Researcher: The target is a bacterial acyl carrier protein: MMSLTKAQIEEKVKNVVCNQLQVDASEVKADSLFVDDLGADSLDLTELAVAFEDEFDIEIPEADFGQLSTVAGVVDYIQGRLS

The starting nanobody, numbered sequentially along its chain, is: EVQLVESGGGLVQPGGSLTLSCAASGSPFPLDVMAWYRQAPGKKRELVAGIKSNGKTRYMDSVKGRFTISRDNAKNSVYLQMNSLRAEDTAVYYCAALYVGEGGDPSLYWGQGTLVTVSS

Predicted starting complex, target first:
């Protein structure tokens, strides 16, 4: 079975965020903003984007990057791309 | 949309040097980040070096002291000076650029890649 549940996607997304931004899991909520709440700078955003593409083996078009501001936004986006 | 064109890759012996260049054209500008990533066969892409429009830089640990990233904001170009090259530096090098719009919405652009081969 290669399909991922929404919960599995969320776990993977949170792990990427914690690793890339060097924050504890306790600081990461679904609605946390990467920039305003978790302190990501522009280089961190670049790294997050690459890490999400690599984790889920997808390419995220430039036009879609605006949807990727929070954990929940990324989870919903990834779920749509893998369906 | 932004187009990125890399140049400067090639075959070089260990200990040698290369300069990679990447020119951005199109829109939108200014670009908040320009960066070099690389990907060797069977490996994930990794950040080599990045530079913000204000000149602040970030390097991966294994290239610190050997590689230097710089940018020319007037030419919308980024450069990577690679010195003391090693076999493990062999990879396709990709130029990347990040634009952050007025609402804070990012857009990430990629070049086509330029191959660097370090072999005796």
């Amino acid at each position: 079975m290669m399909s991922l549940t929404k919960a599995q996607i969320e776990e993977k997304v949170k792990n990427v965020v914690c690793n890339q931004l060097q924050v504890d899991a306790s600081e990461v909520k679904a609605d946390s903003l990467f920039v305003d709440d978790l302190g990501a700078d522009s280089l961190d955003l670049t790294e997050l984007a690459v890490a999400f593409e690599d984790e889920f083996d997808i390419e995220i078009p430039e036009a879609d990057f605006g949807q990727l501001s929070t954990v929940a936004g990324v989870v919903d986006y990834i779920q749509g791309r893998l369906s | 949309e932004v187009q990125l064109v890399e140049s400067g890759g090639g075959l070089v012996q260990p200990g040698g040097s290369l300069t990679l260049s990447c020119a951005a054209s199109g829109s939108p500008f200014p670009l908040d980040v320009m960066a070099w990533y690389r990907q060797a066969p069977g490996k994930k892409r990794e950040l080599v070096a990045g530079i913000k429009s204000n000149g602040k830089t970030r390097y991966m640990d294994s290239v610190k002291g050997r590689f230097t990233i710089s940018r020319d904001n007037a030419k919308n170009s980024v450069y990577l000076q690679m010195n003391s090259l090693r076999a493990e530096d062999t990879a396709v090098y990709y130029c990347a650029a990040l634009y952050v719009g007025e609402g804070g919405d990012p857009s990430l652009y990629w070049g086509q890649g330029t191959l660097v081969t370090v072999s005796s």

Modeller: Every structure and outcome here is computed, and none is measured.

Researcher: Does swapping the binder's Leu98 to Ile and Asp105 to Ser, both in CDR3, do anything to binding?

Modeller: Yes, it weakens predicted binding. Leu98 rests against target Ser42, and Asp105 against target Gly66. The variant has no reliable pose, so neither swap can be singled out.

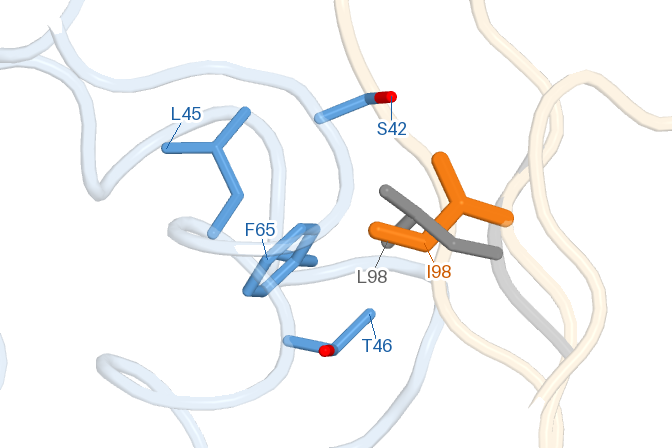
Leu98 to Ile near target Ser42, Leu45, Thr46 and Phe65, with the old side chain gray, the new one orange and target residues blue. The close-ups each come from a single predicted structure, whose polar contacts are dashed; the text follows the consensus of the predictions, so the two can differ.

Researcher: Is Val33 to His in CDR1, with Arg58 to Tyr in CDR2, an upgrade or a downgrade?

Modeller: A large predicted downgrade. Val33 touches target Ser42 and Leu43, while Arg58 forms salt bridges with target Asp41 and Asp44. The new pose is uncertain, but histidine's bulk or the lost positive charge could be responsible.

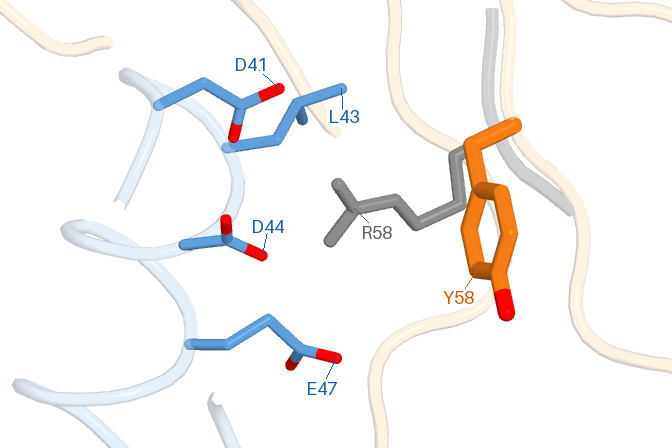
Arg58 to Tyr, overlaid on the earlier pose, near target Asp41, Leu43 and Asp44.

Researcher: How does Lys52 to Tyr in CDR2 compare with the baseline, still the starting design?

Modeller: It is predicted to bind much more tightly and becomes the baseline. Tyrosine trades lysine's salt bridge to target Asp41 for a hydrogen bond and still lies against Asp41 and Leu43. Its ring may cover that patch better. Elsewhere, binder Tyr37 gains hydrogen bonds to target Thr46 and the Glu47 backbone, binder Leu47 reaches target Leu43, and binder Glu1 no longer sits near the like-charged target Glu62.

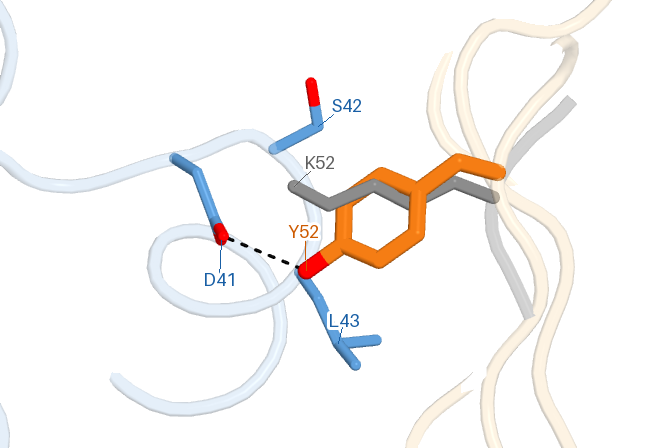
Lys52 to Tyr beside target Asp41, Ser42 and Leu43.

Researcher: Does Val33 to Gln, with Tyr109 to His in CDR3, affect binding?

Modeller: Yes, it greatly weakens modelled binding. The baseline sets Val33 against target Ser42 and Leu43, and Tyr109 against target Glu62. Longer, polar glutamine may suit valine's spot poorly, but with paired swaps and no dependable pose, the cause stays open.

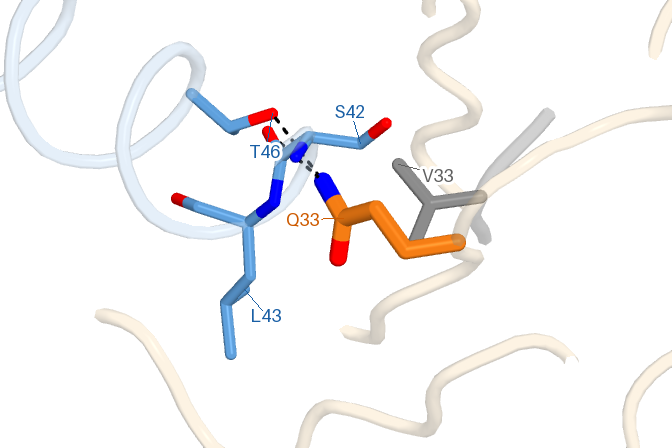
Val33 to Gln near target Ser42, Leu43 and Thr46.

Researcher: Is Tyr52 to Phe with Lys56 to Ser, both in CDR2, an upgrade or a downgrade?

Modeller: A predicted upgrade, and both swaps join the baseline. Phenylalanine keeps the contacts with target Asp41 and Leu43 without the hydrogen bond, so the hydroxyl appears dispensable. Position 56 makes no lasting target contact before or after. Either swap could supply the gain.

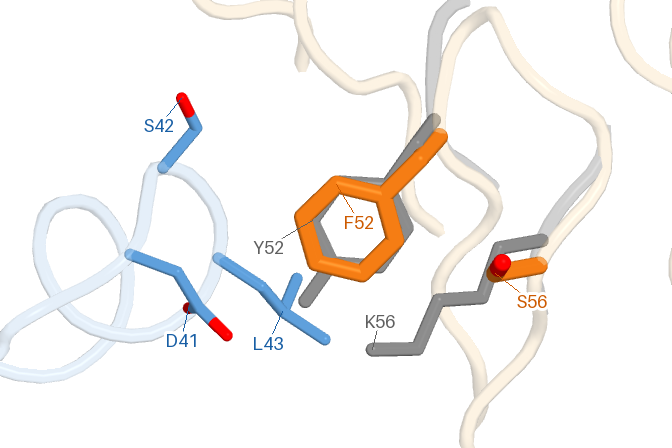
Tyr52 to Phe and Lys56 to Ser, with target Asp41, Ser42 and Leu43.

Researcher: How does Pro106 to Phe in CDR3 compare with that baseline?

Modeller: It is expected to bind more weakly. Both residues meet target Leu45 and Phe65, so the larger ring finds no new partner. Binder Tyr37 shifts its hydrogen bonding from target Thr46 and the Glu47 backbone to the Glu47 side chain, and binder Leu98 leaves Thr46. Proline's rigidity may help seat the loop.

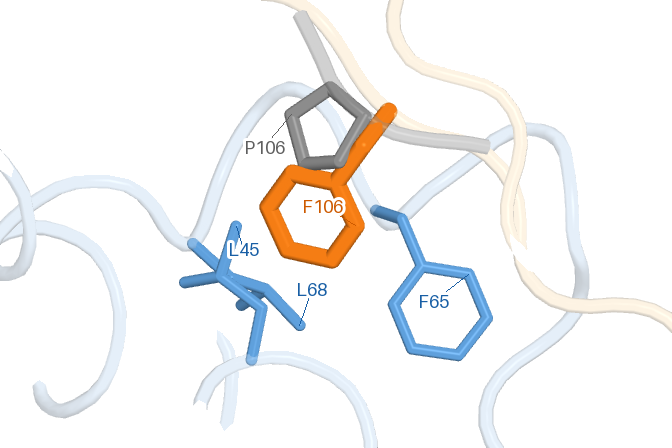
Pro106 to Phe near target Leu45, Phe65 and Leu68.

Researcher: Does Leu98 to Ala with Leu108 to Tyr, both in CDR3, change binding?

Modeller: Yes, predicted binding falls sharply. Leu98 now nestles against target Ser42, Leu45 and Thr46, whereas alanine only grazes Ser42 and Thr46. Tyr108 keeps leucine's contacts with target Thr46 and Phe65 and adds Ala49. Lost nonpolar packing at 98 is a plausible cause, though this step does not isolate it.

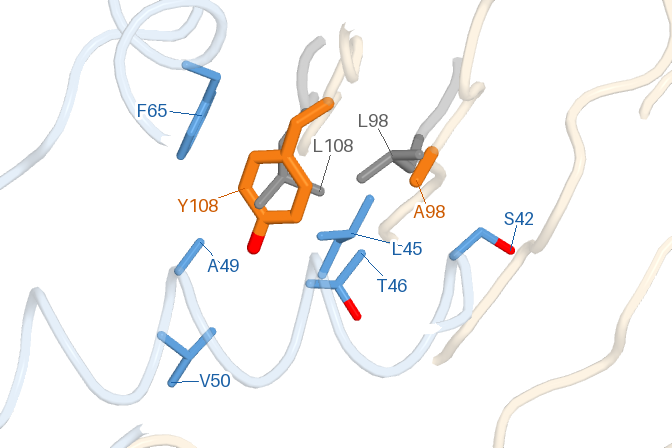
Leu98 to Ala and Leu108 to Tyr near target Ser42, Leu45, Thr46, Ala49 and Phe65.

Researcher: Is Arg58 to Trp an upgrade or a downgrade?

Modeller: A large computed downgrade, with no trustworthy pose. Arginine lies on target Leu43 while pairing with Asp41 and Asp44. Tryptophan cannot form those salt bridges, nor can the earlier tyrosine, which suggests that this acidic spot favors positive charge.

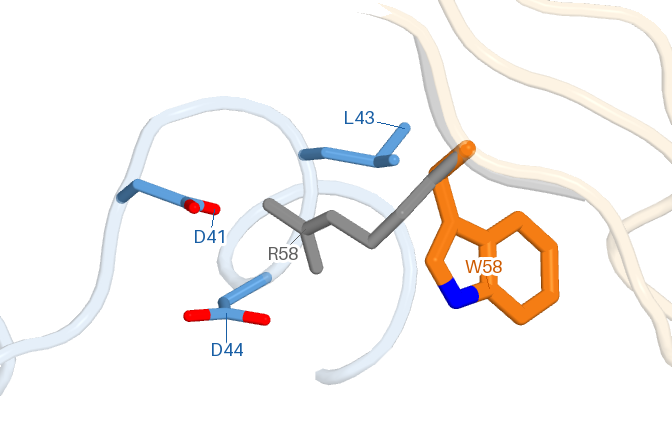
Arg58 to Trp, overlaid on the earlier pose, near target Asp41, Leu43 and Asp44.

Researcher: Describe how Leu108 to Arg binds compared with the baseline.

Modeller: Far more weakly, by prediction. Arginine keeps target Phe65 and gains a salt bridge to target Glu53 and a hydrogen bond to the Ile60 backbone. However, target Thr46 loses its contacts with binder positions 108, 98 and 37. The new polar links apparently cannot repay that loss.

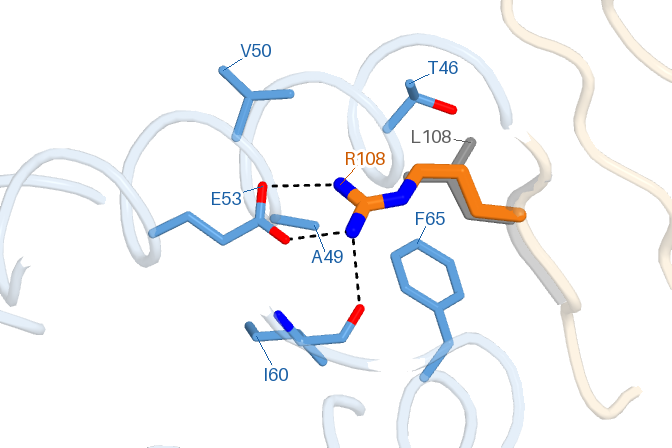
Leu108 to Arg among target Thr46, Glu53, Ile60 and Phe65.

Researcher: Does Gly50 to Lys in CDR2, with Ser107 to Tyr in CDR3, do anything?

Modeller: Yes, it severely weakens predicted binding. Gly50 only brushes target Leu43, and Ser107 target Glu62. Either site may lack room for a large side chain, but the variant cannot be placed reliably enough to tell.

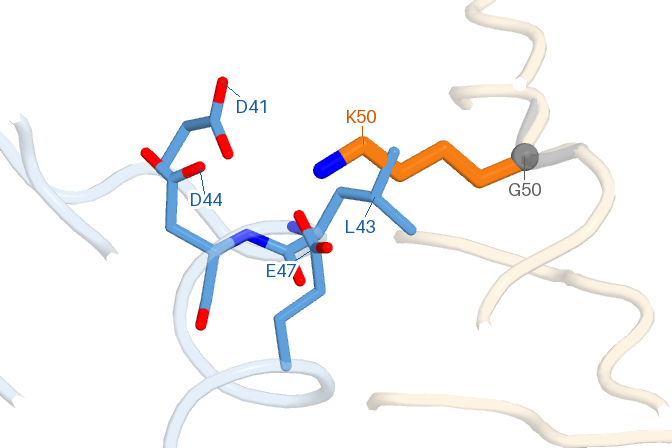
Gly50 to Lys, overlaid on the earlier pose, near target Leu43, Asp44 and Glu47.

Researcher: Is Phe52 to Ile an upgrade or a downgrade?

Modeller: A steep predicted downgrade. Isoleucine retains target Leu43 but loses Asp41, and binder Pro106 slips off target Leu45. Lysine, tyrosine and phenylalanine all reach both Asp41 and Leu43, so reach and shape seem to matter beyond hydrophobicity.

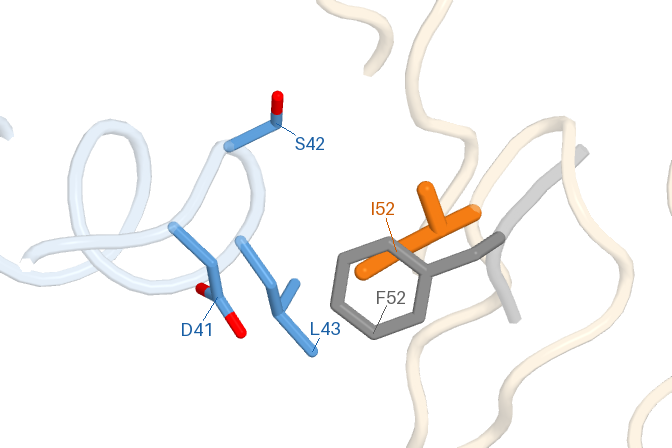
Phe52 to Ile beside target Asp41, Ser42 and Leu43.

Researcher: How does Leu31 to Phe with Val33 to Ala, both in CDR1, compare with the baseline?

Modeller: It is modelled to bind much more weakly. Position 31 has no stable target contact either way. Ala33 keeps target Leu43 but gives up Ser42, and binder Leu47 loses Leu43. Trimming valine may loosen this patch, although Phe31 could contribute indirectly.

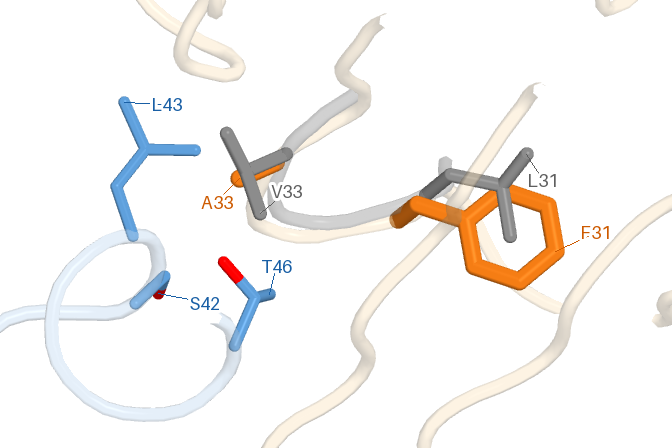
Val33 to Ala and Leu31 to Phe, with target Ser42, Leu43 and Thr46.

Researcher: Does Gly104 to Lys in CDR3 do anything to binding?

Modeller: Not really. It is predicted to be neutral, and the baseline stays. Neither residue steadily engages the target, so the added charge finds no lasting partner. Binder Leu98 loses target Thr46, suggesting that this contact alone is not decisive.

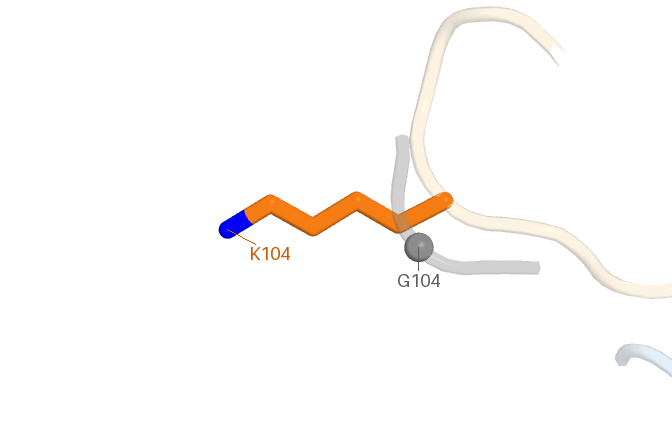
Gly104 to Lys, with no target residue close enough to draw.

Researcher: Is Leu108 to Asn an upgrade or a downgrade?

Modeller: A major predicted downgrade. Leucine lies against target Thr46 and Phe65, while the asparagine variant has no convincing pose. Asparagine is roughly similar in shape but polar, so together with arginine it points to a need for nonpolar packing here.

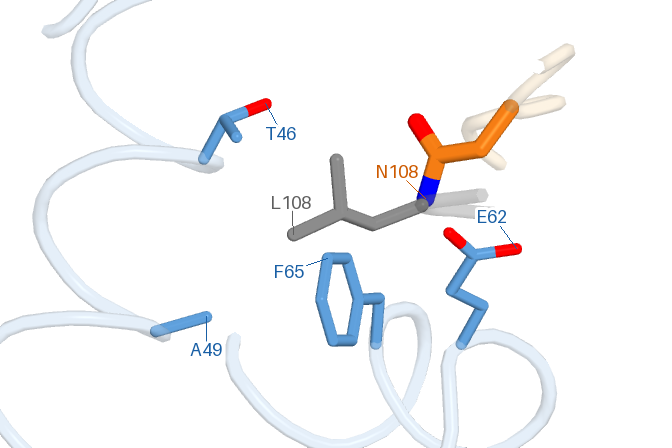
Leu108 to Asn near target Thr46, Ala49, Glu62 and Phe65.

Researcher: How does Val33 to Ala with Asp105 to Glu compare with the baseline?

Modeller: Its expected binding is far weaker. Ala33 again loses target Ser42, and binder Leu47 again loses target Leu43. Glu105 merely skims target Gly66, as aspartate does, plus Ser69. Binder Trp110 gains contacts with target Thr46 and Glu62, but Thr46 loses its hydrogen bond to binder Tyr37 and its packing with Leu98. The repeated pattern casts suspicion on alanine.

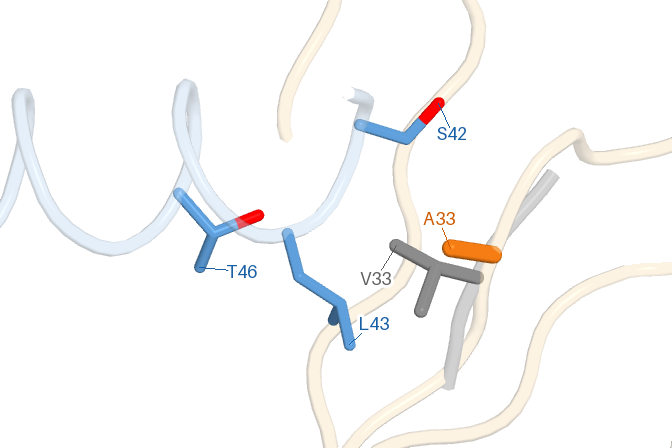
Val33 to Ala near target Ser42, Leu43 and Thr46.

Researcher: Does Asp105 to Glu alone do anything?

Modeller: Not really. Predicted binding is about the same, and the swap is not kept. Only a faint touch on target Gly66 disappears. That implicates Val33 to Ala in the previous step's loss.

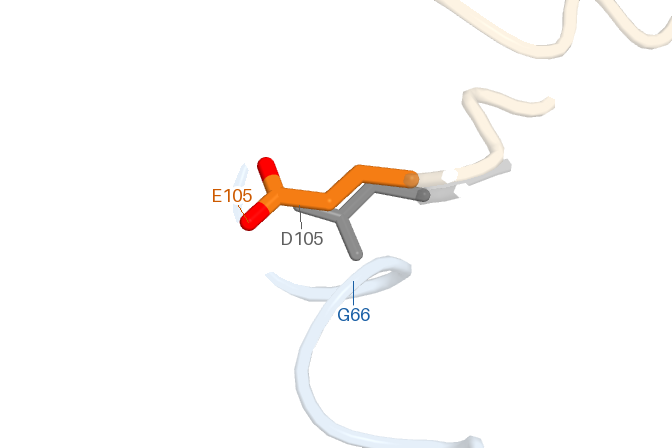
Asp105 to Glu near target Gly66.

Researcher: Which design is best overall?

Modeller: The one carrying Lys52 to Phe and Lys56 to Ser, with a confidently modelled interface and much stronger predicted binding than the start: EVQLVESGGGLVQPGGSLTLSCAASGSPFPLDVMAWYRQAPGKKRELVAGIFSNGSTRYMDSVKGRFTISRDNAKNSVYLQMNSLRAEDTAVYYCAALYVGEGGDPSLYWGQGTLVTVSS

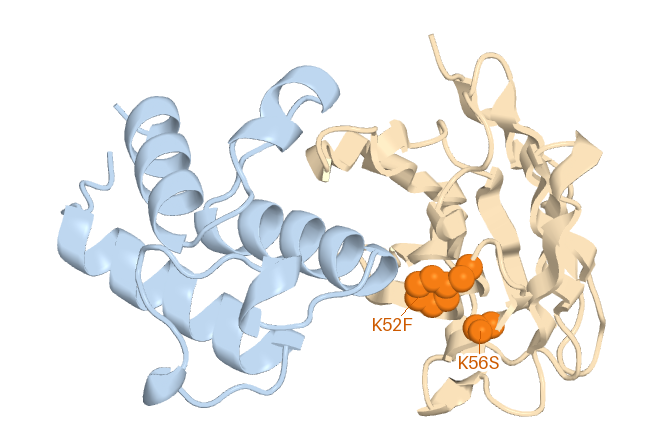
The final complex, with the target pale blue, the binder pale orange and the changed side chains, Phe52 and Ser56, as orange spheres.

Researcher: What does this target want from a binder?

Modeller: The predictions favor an aromatic ring at binder position 52 over target Asp41 and Leu43, arginine at 58 pairing with target Asp41 and Asp44, and valine at 33 against target Ser42 and Leu43. In CDR3, they favor nonpolar Leu98, Pro106 and Leu108 across target Leu45, Thr46 and Phe65.

The framework contributes contacts that no swap tests: Tyr37 hydrogen-bonds to target Thr46, Arg45 pairs with target Glu53, Leu47 meets target Leu43, and Trp110 covers target Val50.

The predictions argue against shrinking 33, isoleucine at 52, aromatics at 58 or 106, and polar residues at 108, even one that gains a salt bridge. Lysine at 104 and glutamate at 105 appear tolerated but bring no predicted gain.